Side-chain swaps in a nanobody against a PepSY domain-containing protein

The target is a PepSY domain-containing protein from Sphingomonadaceae: MINLNDASRRSALFRAIRDAGLACQNVIQAERLPDEKEGPVWRAQCEDKSYHLVIVQADGTANVVSRTR

The starting nanobody (numbered sequentially, not by an antibody scheme): DVQLVESGGGLVQPGGSLRLSCAASGRTISGHMFGWFRQAPGKEREFVVAISSSGSTKDAVSLEGRFTISRDNAKNTVYLQINSLRPEDTAVYYCASVRTHNGPLPPIKAFYEYWGQGTLVTVSS

Folding the sequences together gives this model.
Amino acid sequence: MINLNDASRRSALFRAIRDAGLACQNVIQAERLPDEKEGPVWRAQCEDKSYHLVIVQADGTANVVSRTR
Amino acid sequence: DVQLVESGGGLVQPGGSLRLSCAASGRTISGHMFGWFRQAPGKEREFVVAISSSGSTKDAVSLEGRFTISRDNAKNTVYLQINSLRPEDTAVYYCASVRTHNGPLPPIKAFYEYWGQGTLVTVSS
């Protein structure tokens, strides 16, 4: 995730959100938030104005929550 | 918006028990994940325990199962039961929530959107 360009990062975030069963037509913006002990946290904005936070673990698994902002 | 207010903190003796409450207002809690965090003086806020919207729970392994979260959706309230209290449990305890789907309960404070003001628990030596 950190080593991806912006377009590849947005695509990876889109796939993580879709695989979590969440509605997201595409990811239009990705922002890196301050790191947690578990790794970098990304804030993804979807085209429908929904927001999701994503963390990708070292083994490639993703944890996703939906936020209002 | 959800507002969270913690209560039930106070001074307790080592080995004792305490039950904290987290009253939510603004929205019903049925679609929310809740977590309890704590912050001792001079330390970072740390994860204690979380409960999903479906009632599944996850606790910090280092706390040896002494902390139990529960929820009462009808009362719009979440609880933290603390047993076998130790002086190192002295901290301000925070309730936090976020609207979520059925997913894993990561111990990540950044995932929580709403936070209470905290309630102080002091365990005398």
């Amino acid at each position: 995730m950190i080593n991806l360009n912006d377009a590849s990062r947005r695509s990876a975030l889109f796939r993580a959100i879709r695989d979590a069963g969440l509605a997201c037509q595409n990811v239009i913006q990705a922002e890196r938030l301050p790191d947690e002990k578990e790794g970098p946290v990304w804030r993804a904005q979807c085209e429908d104005k929904s927001y999701h936070l994503v963390i990708v673990q070292a083994d490639g698994t993703a944890n996703v929550v939906s936020r209002t902002r | 918006d959800v507002q969270l207010v913690e209560s039930g903190g106070g001074l307790v003796q080592p080995g004792g028990s305490l039950r904290l409450s987290c009253a939510a207002s603004g929205r019903t809690i049925s679609g929310h994940m809740f977590g309890w965090f704590r912050q001792a003086p001079g330390k970072e806020r740390e994860f204690v325990v979380a409960i999903s919207s479906s009632g599944s729970t996850k606790d910090a392994v280092s706390l040896e199962g002494r902390f139990t979260i529960s929820r009462d959706n009808a009362k719009n309230t979440v609880y933290l039961q603390i047993n076998s209290l130790r002086p190192e449990d002295t901290a301000v305890y925070y309730c936090a929530s976020v609207r979520t789907h059925n997913g894993p309960l990561p111990p990540i404070k950044a995932f929580y959107e709403y936070w209470g003001q905290g309630t102080l628990v002091t365990v005398s030596s």

All structures and outcomes below are computed predictions, assessed at the binding interface, and none is a measurement.

Mutant 1. Predicted binding after I108->R/E113->W, both in the nanobody's CDR3 loop, is worse than that of the starting design. Originally I108 rests against target E36, E38 and I55, while E113 forms salt bridges with target R67 and R69 and hydrogen bonds with T68. The mutant cannot be placed reliably on the target. Tryptophan gives up the charge pairing, a plausible cause, although the arginine may also contribute. The starting sequence remains the working design.

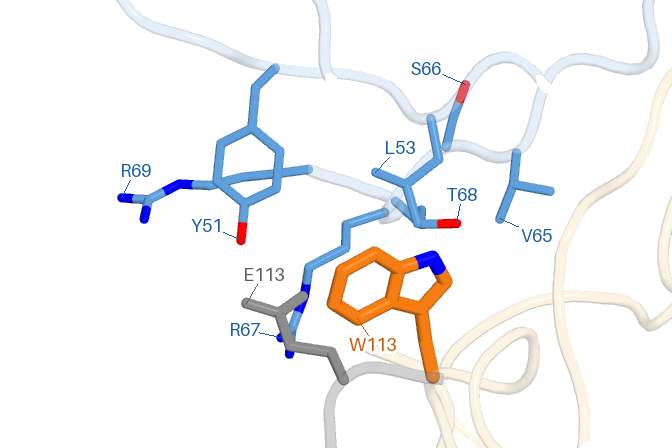
The E113->W swap near target R67, T68 and R69, with the old side chain in gray, the new one in orange and target residues in blue. Here and below, any dashes link polar atoms that lie close in one sampled model; the text goes by what most predictions agree on, which may be fewer bonds.

Mutant 2. With A110->S/F111->L applied in CDR3, binding is expected to be roughly maintained. A110 makes backbone hydrogen bonds to target E36 and R67, and serine remains bonded to both. F111 covers target strand residues L53, I55, N63 and V65, whereas leucine meets V41, L53 and V65. Binder K109 loses its salt bridge to E36, but V98 reaches target V65 and R99 pairs its backbone with that of S66. Gains and losses appear to cancel, and neither swap is kept.

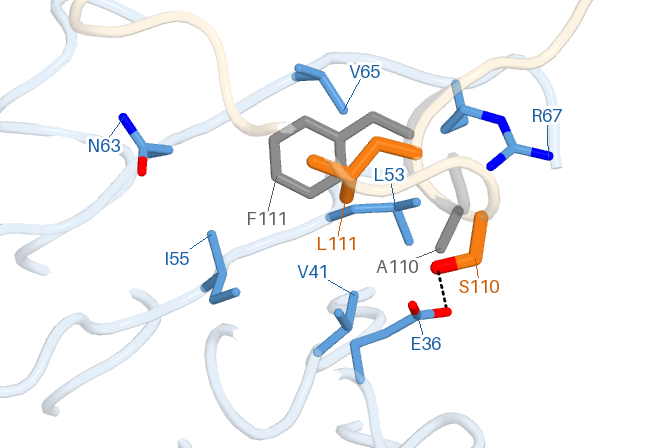
A110->S/F111->L with target E36, V41, L53, I55, V65 and R67.

Mutant 3. The P107->V mutant's modelled affinity is lower than that of the working design. This CDR3 proline only grazes target E38, yet its replacement leaves no dependable bound model. So slight a contact does not explain the loss, and the proline may instead help shape this version of the loop. The swap is dropped.

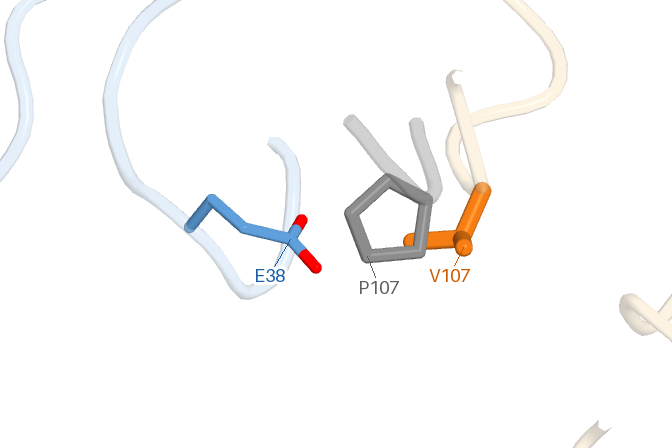
P107->V beside target E38.

Mutant 4. Under I108->V/Y112->R, computed affinity goes down. Valine shortens the CDR3 side chain lying against target E36, E38 and I55. Arginine replaces a tyrosine at the fringe of target R67 and could bring like charges together. The mutant's position on the target is uncertain, so neither explanation can be checked. The working design is unchanged.

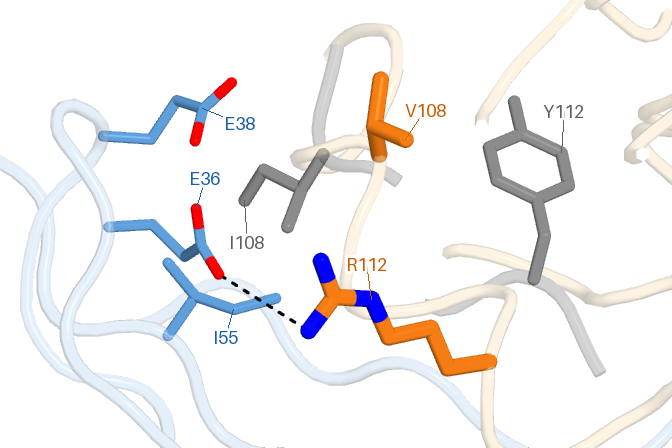
I108->V/Y112->R with target E36, E38 and I55.

Mutant 5. Binding after P104->F/I108->S is predicted to be far better than that of the working design. P104, in CDR3, scarcely reaches target N63, whereas phenylalanine spreads over I55, N63 and V65. S108 stays against target E36 and hydrogen bonds to E38 through both backbone and side chain. Binder V98 and R99 also engage target V65 and S66, while the K109–E36 and E113–R67 salt bridges and the F111–N63 contact disappear. An aromatic ring plausibly suits the largely nonpolar strands, and a hydroxyl the acidic loop, though the credit cannot be divided. This mutant becomes the working design.

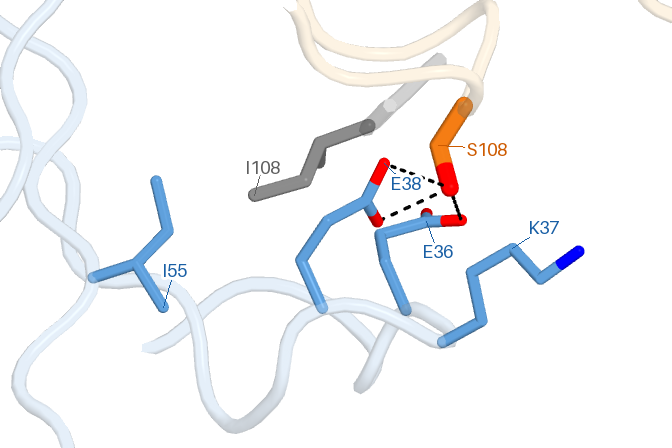
I108->S with target E36, K37, E38 and I55.

Mutant 6. With R99->A/Y114->E applied in CDR3, predicted binding is greatly reduced. R99 lies against target S66, with a hydrogen bond between their backbones, while Y114 only brushes T68. The mutant yields no trustworthy complex. Alanine could in principle keep the backbone bond, so the cause may be its small side chain, or the loss of a tyrosine that supports the loop's base. Both swaps are discarded.

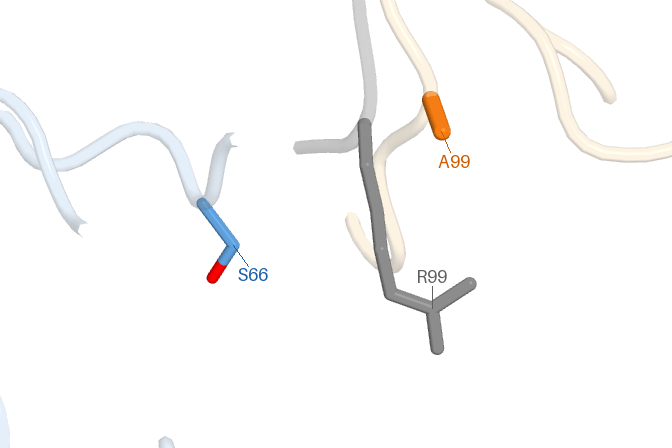
R99->A beside target S66.

Mutant 7. The F111->N mutant's computed affinity is far lower than that of the working design. Binder F111 now sits among target V41, L53, I55 and V65, with E36 and E38 alongside. With asparagine there, the prediction does not settle on a binding mode. A small polar amide is probably a poor partner for this hydrophobic patch, and F111 is retained.

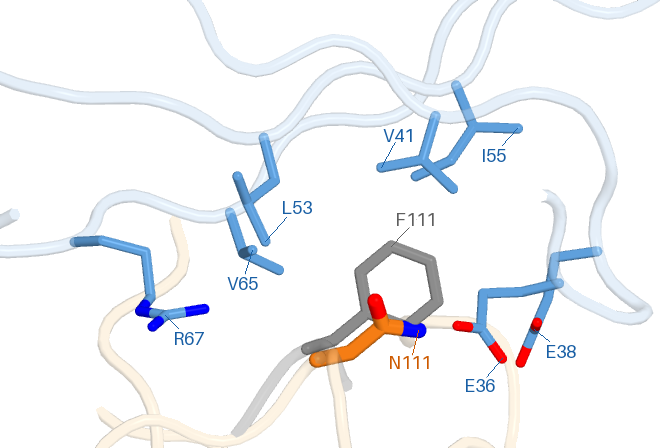
F111->N, overlaid on the working design's pose, with target V41, L53, I55 and V65.

Mutant 8. Under E113->W alone, modelled affinity falls sharply. Binder E113 lies along target R67, hydrogen bonds to the backbone and side chain of T68, and pairs with the charge of R69. As in mutant 1, no reliable placement emerges, and here tryptophan is the only change. The target's basic tail seems to favor a carboxylate over a bulky neutral ring. E113 stays.

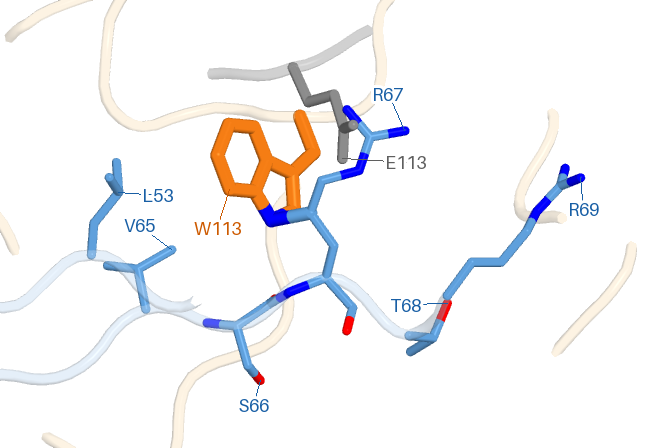
E113->W with target R67, T68 and R69.

Mutant 9. Predicted binding after P107->V is better than that of the current working design. Binder P107 now contacts target K37 and E38. Valine keeps the K37 contact and makes a backbone hydrogen bond to E38, while binder F104 gains contact with E38 and P106 loses it. Unlike proline, valine has a backbone NH to donate, which may explain the gain. The same swap was unfavorable in mutant 3, so its benefit apparently depends on the loop created by P104->F/I108->S. It joins the working design.

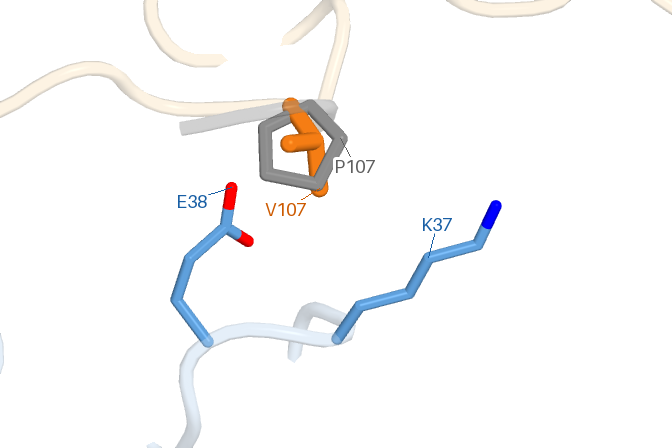
P107->V with target K37 and E38.

Mutant 10. With F104->P/L105->V applied, binding is expected to be much reduced. Binder F104 spans target E38, I55, N63 and V65, but proline reaches only N63, to which its backbone hydrogen bonds. Neither leucine nor valine at binder position 105 contacts the target consistently. V107 also leaves target K37, and a restored E113–R67 salt bridge does not compensate. Loss of the ring's coverage is the likelier cause, though position 105 could affect loop shape. The pair is not kept.

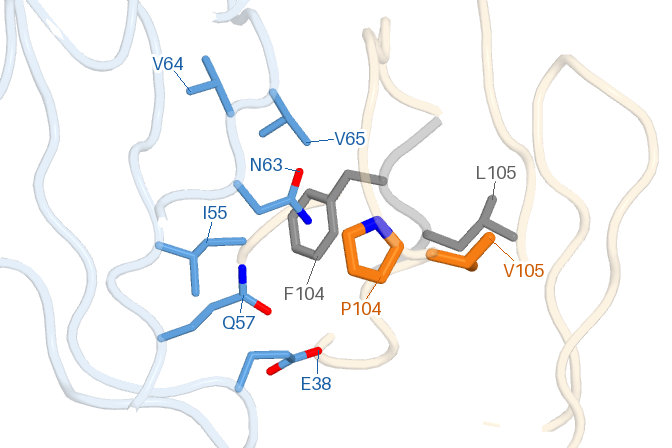
F104->P/L105->V with target E38, I55, N63 and V65.

Mutant 11. The A110->S/E113->T mutant's predicted affinity is far lower than that of the working design. S110 hydrogen bonds to target E36 but lacks alanine's backbone bond to R67. T113 bonds to R67 while giving up glutamate's links to T68 and R69. Binder H101 gains a backbone bond with target V64, and F111 loses V65. Since S110 was tolerated in mutant 2, albeit in another background, suspicion falls mainly on the shorter, uncharged threonine. Neither swap is carried forward.

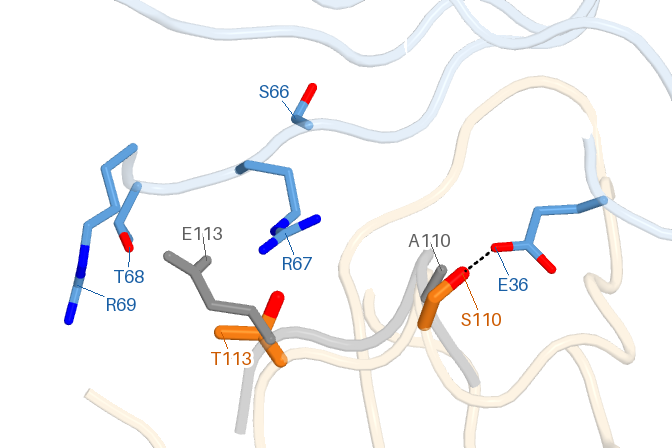
A110->S/E113->T with target E36, R67, T68 and R69.

Mutant 12. Under F104->Y, computed affinity holds about steady. Tyrosine keeps the ring against target I55, N63 and V65 but no longer touches E38, and the binder's V107–K37 and F111–V65 contacts lapse. The shared aromatic ring seems to be what matters, as the hydroxyl finds no hydrogen bond on the target. The working design keeps F104.

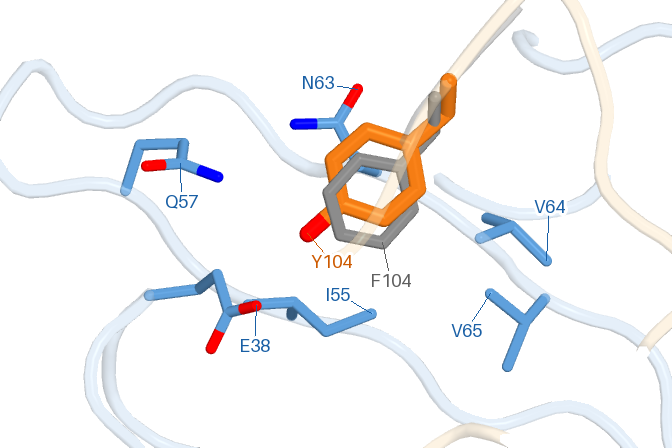
F104->Y with target E38, I55, N63 and V65.

Mutant 13. Modelled binding after T100->V/F111->L is on par with that of the working design. At CDR3 position 100, threonine and the similarly shaped valine both only skim target V64 and V65. L111 keeps target E38, V41 and I55 but gives up E36, L53 and V65. Unlike asparagine, leucine appears hydrophobic enough for this site despite its smaller footprint. The working design stays as it is.

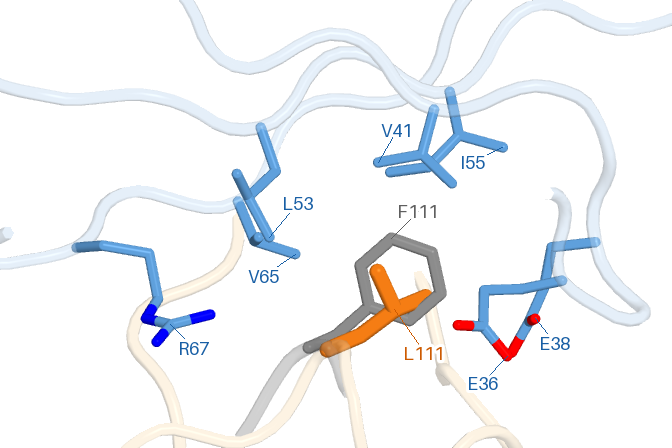
F111->L with target E36, E38, V41, L53, I55 and V65.

Mutant 14. With R99->L/F111->L applied, predicted binding is enhanced. L111 again meets target E38, V41 and I55, and L99 preserves arginine's contact and backbone pairing with target S66. Comparison with mutant 13 points toward R99->L, although that swap is never tested alone. The contacts do not explain the gain; removing a positive charge near the target's basic tail is one possibility. Both swaps enter the working design.

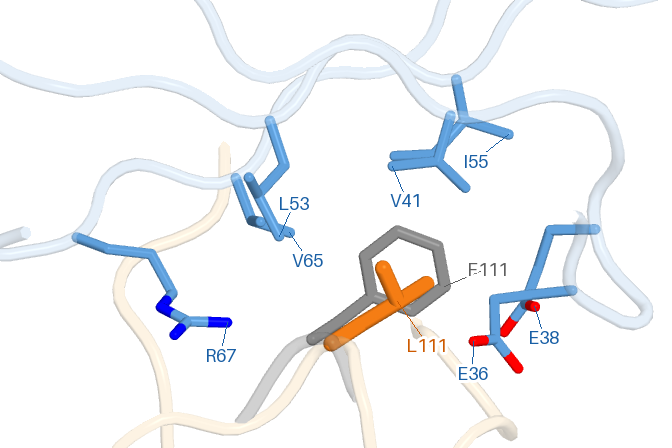
F111->L among target E38, V41, L53 and I55.

Mutant 15. The V98->P/L99->Y mutant's expected affinity is far lower than that of the working design. At the start of CDR3, V98 touches target V65 and L99 pairs with the backbone of S66. No convincing bound arrangement is found for the mutant. Proline may distort the backbone needed for this pairing, or tyrosine may crowd the site. Both swaps are set aside.

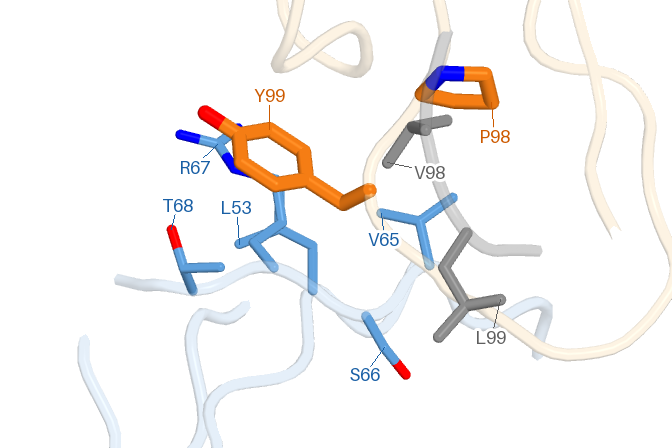
V98->P/L99->Y, overlaid on the working design's pose, with target V65, S66 and R67.

Mutant 16. Under F104->L, predicted affinity drops steeply. Leucine retains target I55 and N63 but loses E38 and V65. New contacts from binder H101 to target V64 and S66, and from N102 to N63, do not make up the difference. Together with the proline and tyrosine mutants, this suggests that position 104 needs a broad aromatic face as well as hydrophobicity. F104 is retained.

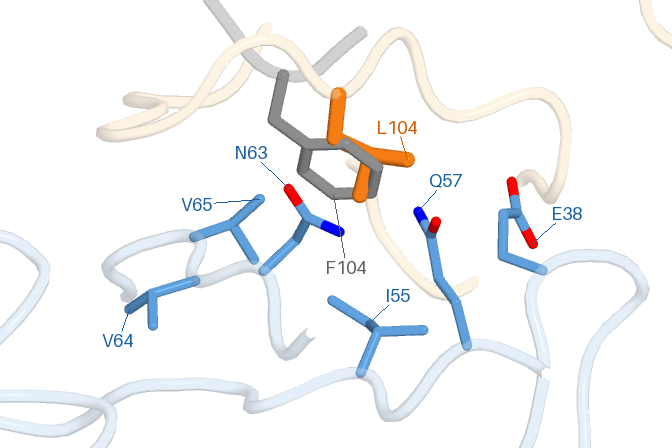
F104->L with target E38, I55, N63 and V65.

The best design overall is mutant 14, carrying R99->L/P104->F/P107->V/I108->S/F111->L. It has a confidently modelled interface and is predicted to bind far better than the starting nanobody.

Its sequence is: DVQLVESGGGLVQPGGSLRLSCAASGRTISGHMFGWFRQAPGKEREFVVAISSSGSTKDAVSLEGRFTISRDNAKNTVYLQINSLRPEDTAVYYCASVLTHNGFLPVSKALYEYWGQGTLVTVSS

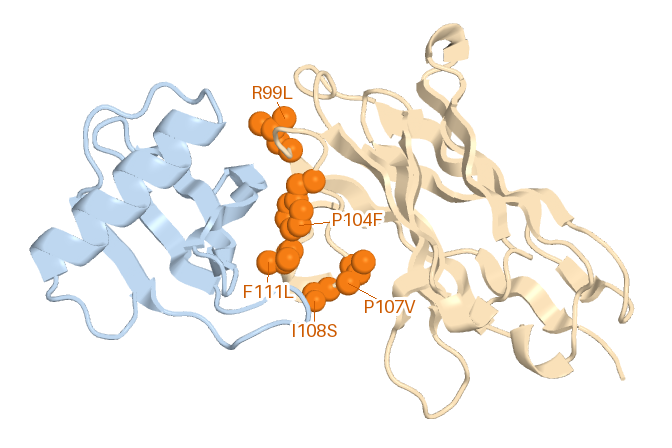
The whole final complex, with the target in pale blue, the binder in pale orange and side chains that differ from the start as orange spheres.

For this target, the predictions favor a CDR3 that covers the hydrophobic strands and makes polar contacts on either side. Binder position 104 prefers phenylalanine or tyrosine over target I55, N63 and V65. Position 111 accepts phenylalanine or leucine against V41 and I55. The target's E36–E38 loop is well matched by hydrogen bonds from binder S108 and the V107 backbone, with valine favored only once F104 and S108 are present. Binder A110 and E113 hold target R67 and T68, and glutamate fares better at 113 than either replacement tried. Binder residues 98 to 101 follow target V64 to S66, where the best design has leucine at 99 making the backbone pairing.

The predictions disfavor leucine at 104, asparagine at 111 and tryptophan at 113. With less certainty, because each was tested only beside another swap, they also argue against proline at 98 or 104, alanine or tyrosine at 99, and threonine at 113.